The target is a DUF3060 domain-containing protein from Mycobacteriaceae.

Target sequence: MKWSALAGVLLGLGAGSLGAAASVHAVPGDIHIYGVHETHVLDCNGGTLFINGVNLTIHAMGTCYAVTTQGSQNTVIADTILNDVTVYGYDTTVYYHNGDPLLFDRGRELGMTNRLQRVPA

Starting nanobody, numbered sequentially along the chain: QVQLVESGGGLVQAGGSLRLSCGASGTTSPLFFMGWYRQASGKQRELVASIIDNGRTKYADSVKGRFTISRDNAKNTVYLQMNSLKPEDTAVYYCKAVELRDFRLDDYWGQGTQVTVSS

Folding the sequences together gives this model.
Amino acid sequence: MKWSALAGVLLGLGAGSLGAAASVHAVPGDIHIYGVHETHVLDCNGGTLFINGVNLTIHAMGTCYAVTTQGSQNTVIADTILNDVTVYGYDTTVYYHNGDPLLFDRGRELGMTNRLQRVPA
Amino acid sequence: QVQLVESGGGLVQAGGSLRLSCGASGTTSPLFFMGWYRQASGKQRELVASIIDNGRTKYADSVKGRFTISRDNAKNTVYLQMNSLKPEDTAVYYCKAVELRDFRLDDYWGQGTQVTVSS
């Protein structure tokens, strides 16, 4: 968090070791999720969603400016993505219902498999 | 900085075997991707074989069944066992490694090692 993480902050009483998203007064923009074998439901609220983990499942409500992932076996299901989707890693799926973002599959350049696509709501 | 050193190239008769090695230094964790590329005279560099940090491998169709890639994560070293060599396998072989950290990919290349397969 370059300014602080105050948009899309951990809004629920999350359990255990879930990575914290921005707090109530986080600087608008970015949500960072780090973890292993976790499921998160969050509202992007116009910010960028950063995922770094293994076997994370993220339900991203609202409007995401962008979605950026690292790691493997992650799944992001977003309502709206505006600017871009960038995937570093493999075995990762990013589905979105709305938007026309640029798609950057950086794993594909190395012969890895990811799935980035618009899907019906 | 990651540095790559290849070894094991040379001249071999068709039908023979060679084993290439590539050691990586300058990192304390297993590299995300390691692979072998080759470039024959007058051609573009092409992927021969790759192995990612979970052990999954990929091969060019022209080498499947003849070449085997493997890695030793403790040594950050990748190997290419090349069997049943053909004159068409003659090329400079380059090791590539990719480090993935903090939403960034950094590519590293070795200097290359010549493999020459005579008929």

All structures and outcomes described here are computed, and none rests on a binding measurement.

## Round 1

The binder mutations Phe32Val (CDR1) and Arg104Glu (CDR3) score far below the parent sequence, with no reliable placement on the target. In the parent, Phe32 lies against target Gly89, Tyr90, Leu110 and Met112, while Arg104 only grazes target Tyr88. The smaller side chain, the charge reversal or both could be responsible.

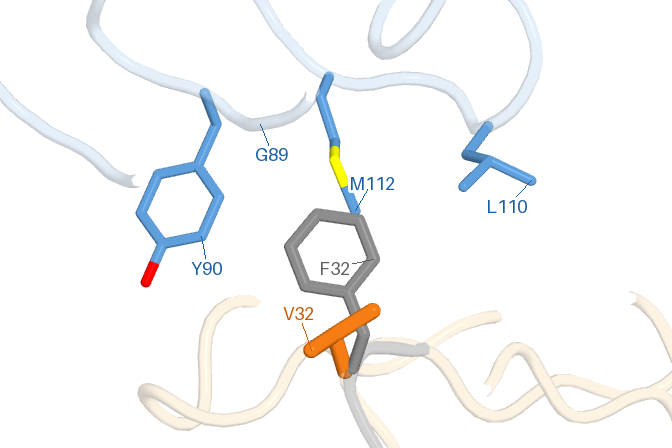
Phe32Val overlaid on the earlier pose near target Gly89, Tyr90, Leu110 and Met112, with the old side chain gray, the new one orange and target residues blue. The close-ups each come from a single predicted structure, whose polar contacts are dashed; the description keeps to bonds found in a majority of the models.

## Round 2

Phe103Thr and Leu105Phe, both in CDR3, are strongly disfavored by the calculation, which finds no convincing binding mode. Binder Phe103 normally covers target strand residues Phe50 to Asn52, Thr68 to Gln70, and Tyr88, while Leu105 meets target Tyr88 and Arg106. Threonine is probably too small and polar for that broad patch, although its effect is not isolated.

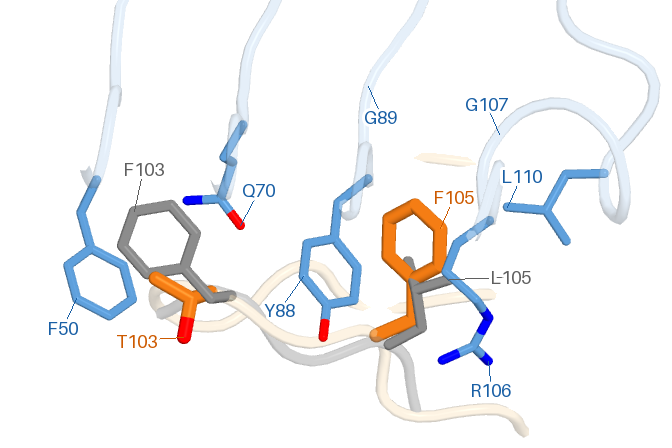
Phe103Thr and Leu105Phe with target Phe50, Gln70, Tyr88 and Arg106.

## Round 3

With Phe33Gly (CDR1) and Lys58Asn (CDR2), the nanobody is much less likely to bind, by the model, and its position becomes uncertain. Glycine removes a ring that rests on target Leu110 and Met112. Binder Lys58 hardly reaches target Gly111, so the lost hydrophobic cover is the likelier cause.

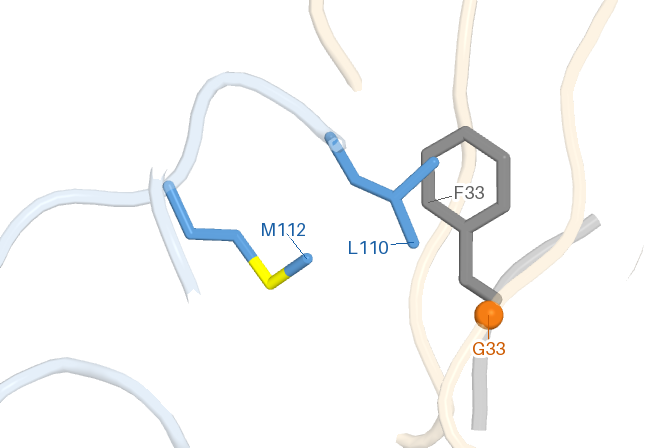
Phe33Gly beside target Leu110 and Met112.

## Round 4

Phe33Trp, Asn54Ser (CDR2) and Leu105Tyr improve the modelled interface and are carried into the new parent sequence. Binder Trp33 stays against target Leu110 and adds a hydrogen bond to its backbone. Binder Tyr105 keeps the contacts with target Tyr88 and Arg106, reaches Leu110, and hydrogen-bonds to the Gly89 and Arg106 backbones. Binder Ser54 largely withdraws from target Tyr90. Rings bearing hydrogen-bond donors plausibly suit these target loops, which offer both nonpolar surface and accessible backbone, but no single mutation can be credited.

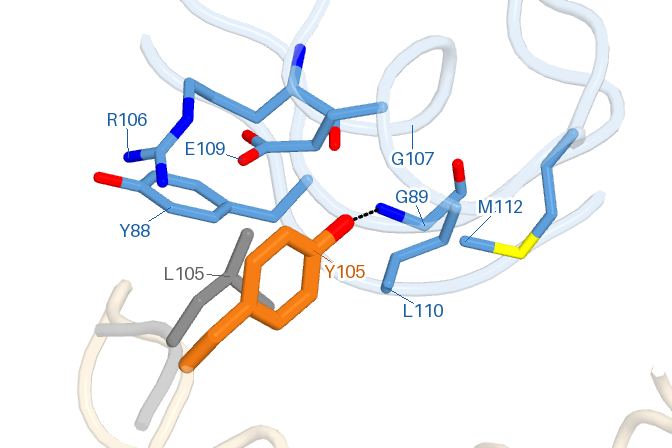
Leu105Tyr among target Tyr88, Gly89, Arg106 and Leu110.

## Round 5

Together, Phe32His, Lys58Ser and Asp102Thr (CDR3) are predicted to destabilize the complex greatly. Histidine retains target Tyr90 and Met112 but leaves Gly89. Hydrogen bonds present in the current parent also disappear: binder Lys58 to the target Gly111 backbone, the binder Asp102 backbone to target Gln70, and binder Tyr105 to the target Arg106 backbone. These scattered losses may add up.

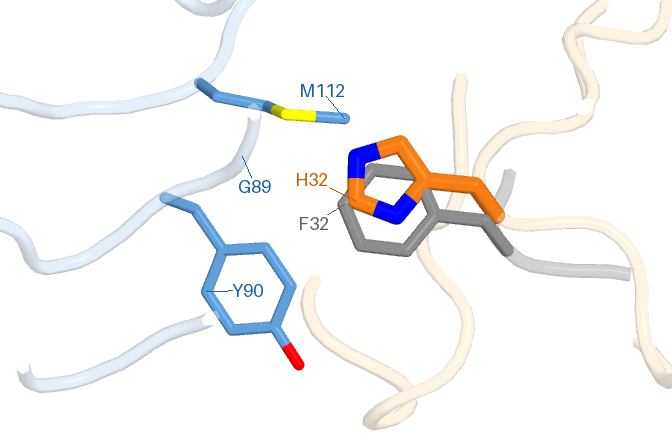
Phe32His near target Gly89, Tyr90 and Met112.

## Round 6

The pair Phe103Leu and Tyr105Lys scores far below the parent and yields no dependable model of the complex. Both CDR3 rings around target Tyr88 are removed at once. Leucine is hydrophobic but lacks a broad, flat face, and lysine may put a positive charge near target Arg106.

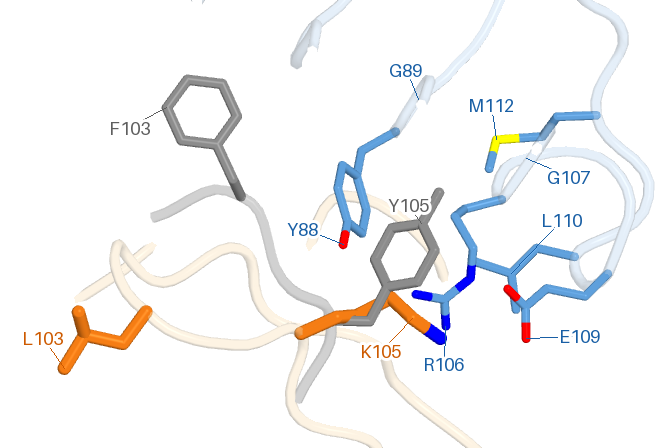
Phe103Leu and Tyr105Lys overlaid on the earlier pose, with target Tyr88, Arg106 and Leu110.

## Round 7

On introducing Phe32Pro, Ile52Val (CDR2) and Arg101Tyr (CDR3), the modelled interface deteriorates sharply. Proline loses target Gly89 and only skims Tyr90 and Met112, whereas binder Val52 still contacts the latter two. Binder position 101 remains peripheral, though its neighbor Asp102 loses the bond to target Gln70. Proline may cover too little surface or distort CDR1.

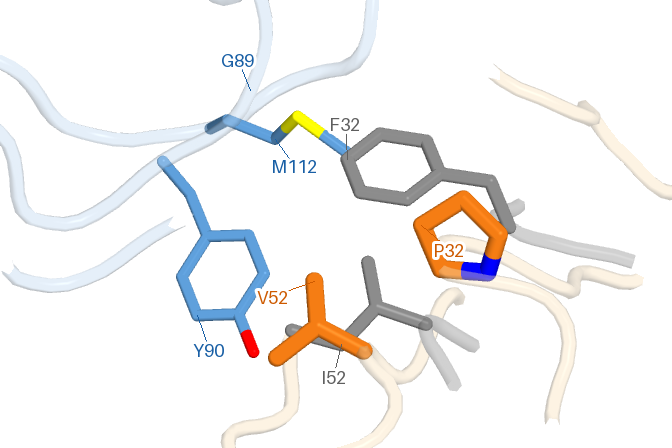
Phe32Pro and Ile52Val with target Gly89, Tyr90 and Met112.

## Round 8

The calculation disfavors Arg56Lys (CDR2) combined with Tyr105Phe. The salt bridge from binder position 56 to target Asp91 is lost. Phenylalanine preserves the nonpolar contacts at 105 but, lacking a hydroxyl, no longer bonds to the target Gly89 and Arg106 backbones. The bond from binder Asp102 to target Gln70 also goes, suggesting a cumulative polar deficit.

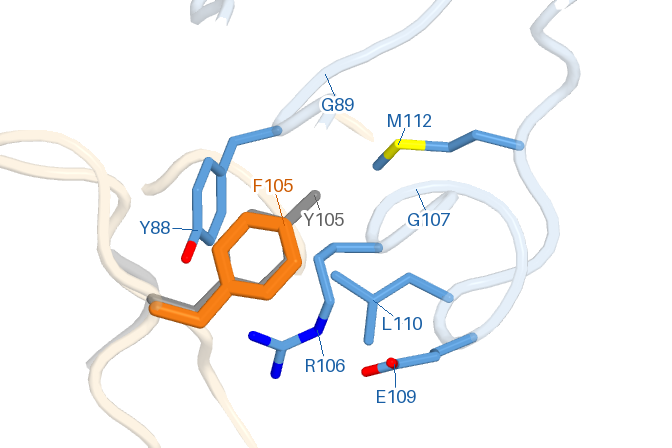
Tyr105Phe among target Tyr88, Gly89, Arg106 and Leu110.

## Round 9

Ile52Val with Arg56Lys scores above the parent sequence, and both mutations are retained. Valine maintains the contacts with target Tyr90 and Met112, and here lysine does form the salt bridge to target Asp91. Binder Ser54 also gains a hydrogen bond to target Tyr90. A smaller residue at 52 may let CDR2 settle more closely against this loop.

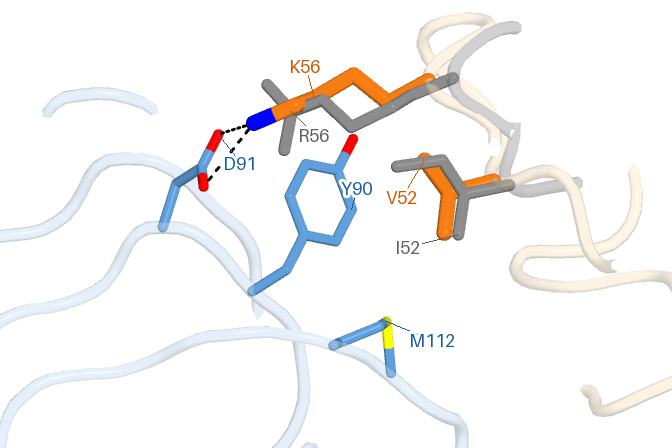
Ile52Val and Arg56Lys with target Tyr90, Asp91 and Met112.

## Round 10

Trp33Phe and Tyr105Leu, which restore the starting residues, make binding much less likely in the model. The hydrogen bonds from both positions to the target backbone vanish, as do the contact of binder 105 with target Leu110 and the bond from binder Asp102 to target Gln70. This supports the joint value of Trp33 and Tyr105 without separating them.

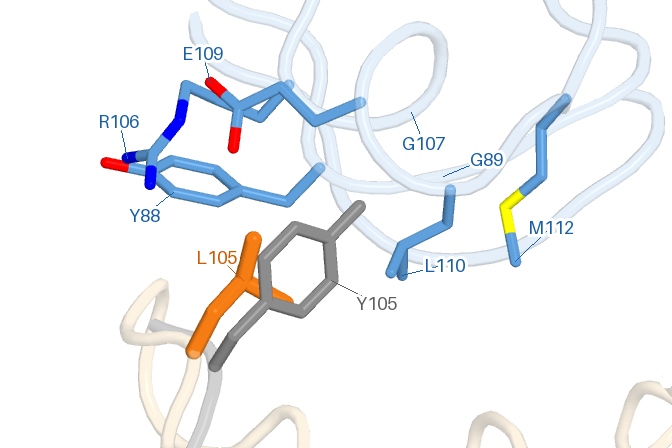
Tyr105Leu near target Tyr88, Gly89, Arg106 and Leu110.

## Round 11

Ser50Asp (CDR2) and Leu100Phe (CDR3) are heavily disfavored by the calculation. Aspartate gives up a marginal contact with target Leu110, and phenylalanine meets the same target Gln70 and Tyr88 as leucine. Binder Trp33 and Asp102 lose their hydrogen bonds to the target, so the added charge or bulk may disturb neighboring residues.

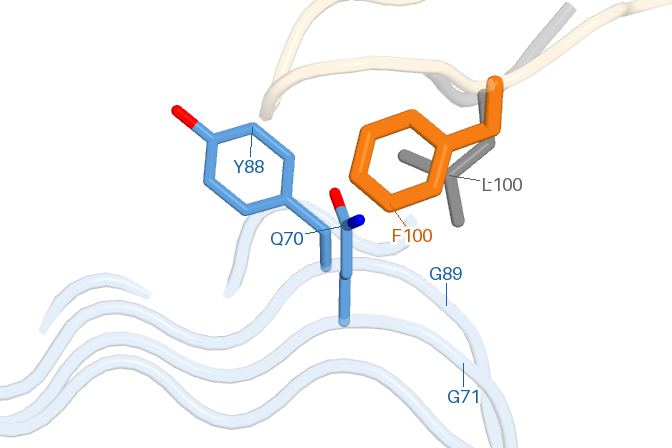
Leu100Phe beside target Gln70 and Tyr88.

## Round 12

Trp33Gly plus Ser54Gly is predicted to destabilize the complex severely. Glycine 33 scarcely reaches target Leu110 and leaves Met112, while binder positions 53 and 54 stop hydrogen-bonding to target Tyr90. Binder Phe32 shifts from target Met112 to Leu110, and binder Tyr37 and Ser50 find new bonds to the target backbone. This rearrangement apparently cannot replace what is lost.

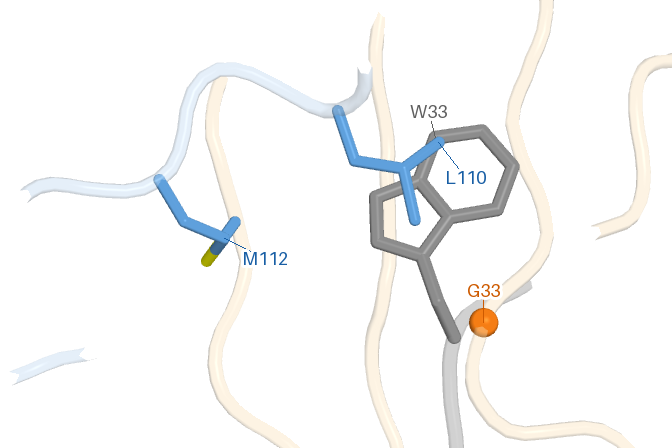
Trp33Gly beside target Leu110 and Met112.

## Round 13

The variant carrying Trp33Gly and Tyr105Arg scores far below the parent. Binder Phe32 and Ser50 again engage target Leu110 in the absence of the indole. Arginine gains a salt bridge with target Glu109, but sits near the like charge of target Arg106 and loses Leu110 and the Gly89 bond. The new ion pair seems insufficient to offset the removal of both rings.

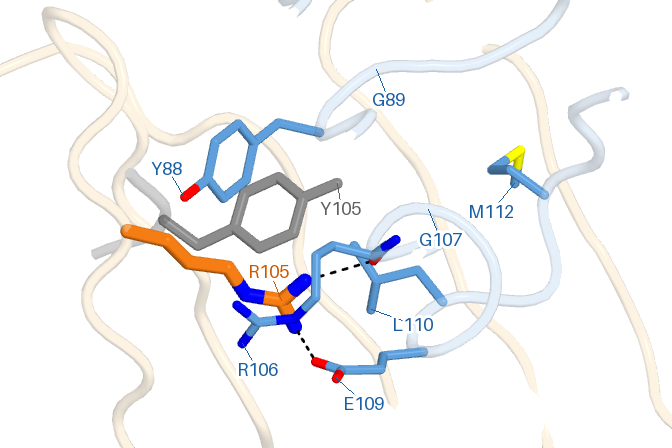
Tyr105Arg with target Tyr88, Arg106, Glu109 and Leu110.

## Round 14

Phe32Ile, Ser54Arg and Arg101Lys leave the score essentially unchanged, and the parent is kept. Isoleucine retains only target Tyr90, which binder Arg54 now lies against and hydrogen-bonds through its own backbone. Binder Lys101 stays peripheral, and Asp102 loses its bond to target Gln70. Neither that bond nor a ring at 32 appears indispensable, though Arg54 may be compensating.

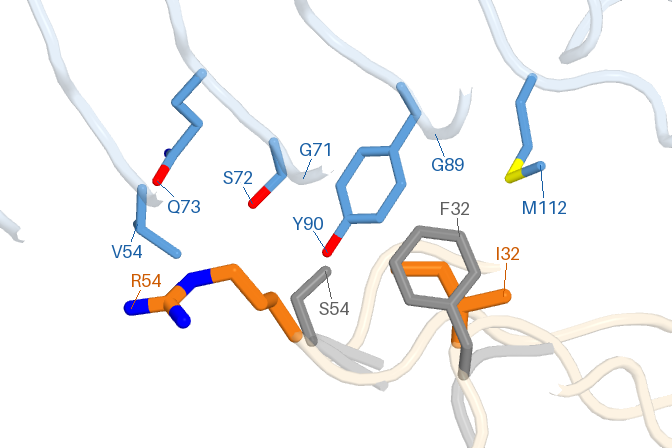
Phe32Ile and Ser54Arg near target Gly89, Tyr90 and Met112.

## Round 15

With Asp53Met (CDR2) and Phe103Tyr, the modelled interface deteriorates. Methionine forfeits the hydrogen bond to target Tyr90. Tyrosine keeps the backbone bonds to target Gln70 and Tyr88 and most of the phenylalanine footprint, but loses target Ile51. Either the missing bond or an awkwardly placed hydroxyl could explain the decline.

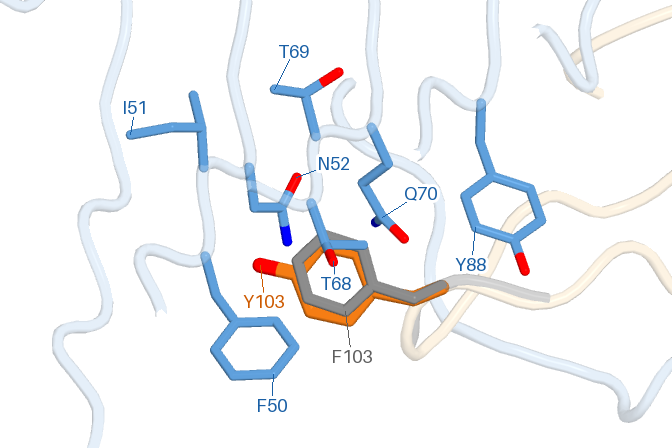
Phe103Tyr with target Phe50, Ile51, Gln70 and Tyr88, the old binder overlaid on the new pose.

## Round 16

Ser54Lys and Tyr105Phe score about level with the parent, which stays in place. Lysine trades the hydrogen bond to target Tyr90 for contact with target Val54. As in round 8, phenylalanine keeps the nonpolar contacts at 105, while the hydrogen bonds from binder 102 and 105 are lost. The ring may therefore matter more than its hydroxyl, unless lysine masks the cost.

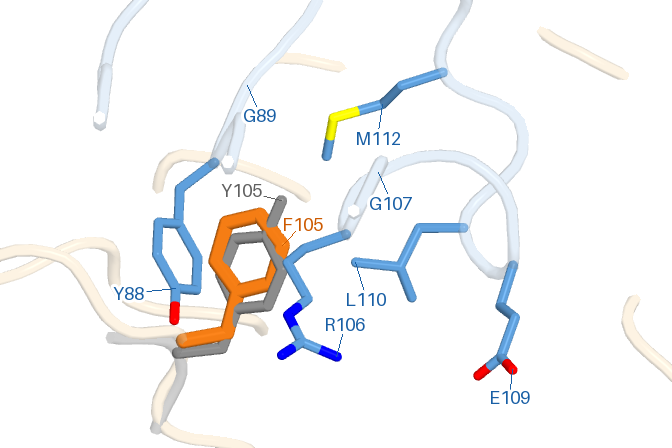
Tyr105Phe with target Tyr88, Gly89, Arg106 and Leu110.

## Round 17

The CDR3 mutations Lys96Ile, Phe103His and Arg104Ile leave the nanobody far less likely to bind, by the model, with no trustworthy docked arrangement. Binder Lys96 and Arg104 have only glancing target contacts in the parent. Suspicion thus falls on histidine, a smaller, more polar ring at the heavily engaged position 103.

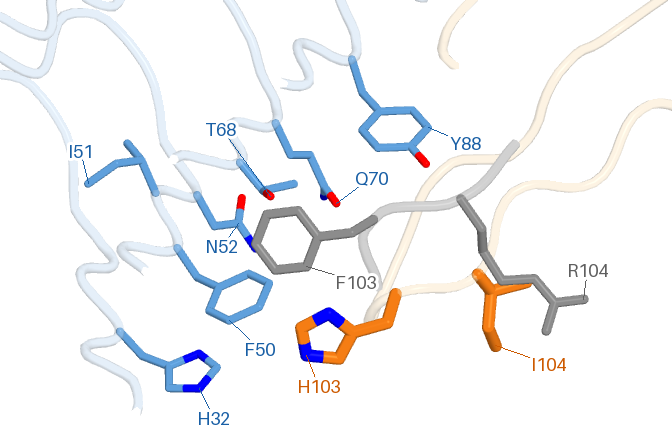
Phe103His and Arg104Ile overlaid on the earlier pose, with target Phe50, Gln70 and Tyr88.

## Round 18

A large predicted destabilization follows Val98Ile (CDR3) and Tyr105Pro. Isoleucine still contacts target Leu110, but proline retains only target Tyr88 and makes no hydrogen bonds. The backbone bonds from binder Asp102 to target Gln70 and from binder Phe103 to target Tyr88 also break, suggesting that proline distorts CDR3.

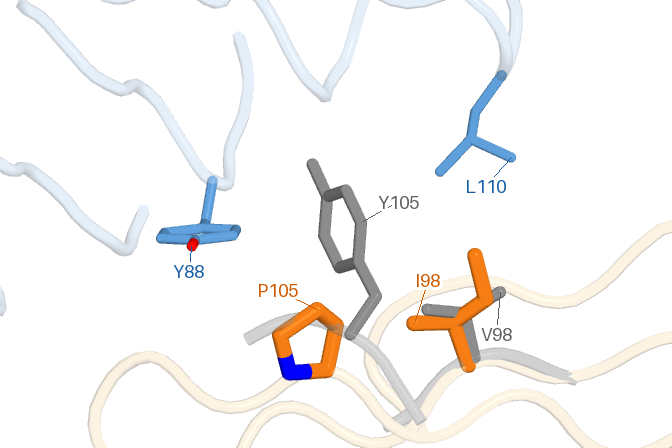
Tyr105Pro and Val98Ile with target Tyr88 and Leu110, the old binder overlaid on the new pose.

## Round 19

Lys58Asn and Asp102Asn are favored by the calculation and carried forward. Binder Asn58 stays against target Gly111 but loses the hydrogen bond, and Asn102 preserves the backbone bond to target Gln70. Binder framework residue Leu47 newly contacts target Leu110. These modest shifts do not clearly explain the gain, but the tolerance of Asn58 points back to Phe33Gly as the problem in round 3.

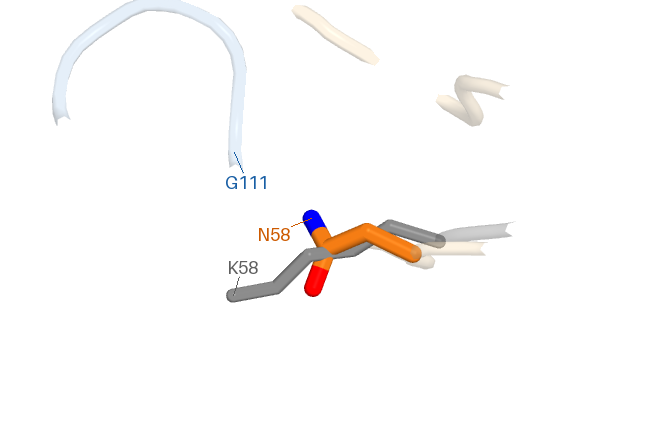
Lys58Asn beside target Gly111.

## Final design and target preferences

The round 19 design is the best overall, scoring far above the start with a confidently predicted interface. It carries Phe33Trp, Ile52Val, Asn54Ser, Arg56Lys, Lys58Asn, Asp102Asn and Leu105Tyr.

Final sequence: QVQLVESGGGLVQAGGSLRLSCGASGTTSPLFWMGWYRQASGKQRELVASIVDSGKTNYADSVKGRFTISRDNAKNTVYLQMNSLKPEDTAVYYCKAVELRNFRYDDYWGQGTQVTVSS

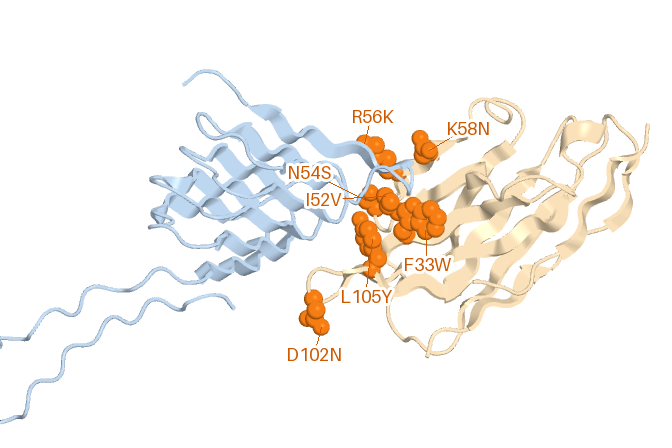
The whole final complex, with the target pale blue, the binder pale orange and side chains that differ from the start as orange spheres.

The predictions, all drawn from combined mutations, favor an interface built on three binder aromatics. Phe103 covers the target strands around Phe50, Gln70 and Tyr88. Trp33 covers target Leu110 and Met112 while bonding to the Leu110 backbone. Position 105 needs a ring between target Tyr88, Arg106 and Leu110, preferably tyrosine, although phenylalanine can be tolerated.

Around this core, the model favors a sizeable hydrophobic residue at binder 32, compact aliphatic residues at 52, 98 and 100, and Asp53 bonding to target Tyr90. It also favors a positive charge at binder 56, facing target Asp91, and the asparagine pair at 58 and 102. Position 54 accepts several polar or basic residues.

The predictions argue against glycine at binder 33, replacement of Phe103, nonaromatic residues at 105, and valine, histidine or proline at 32.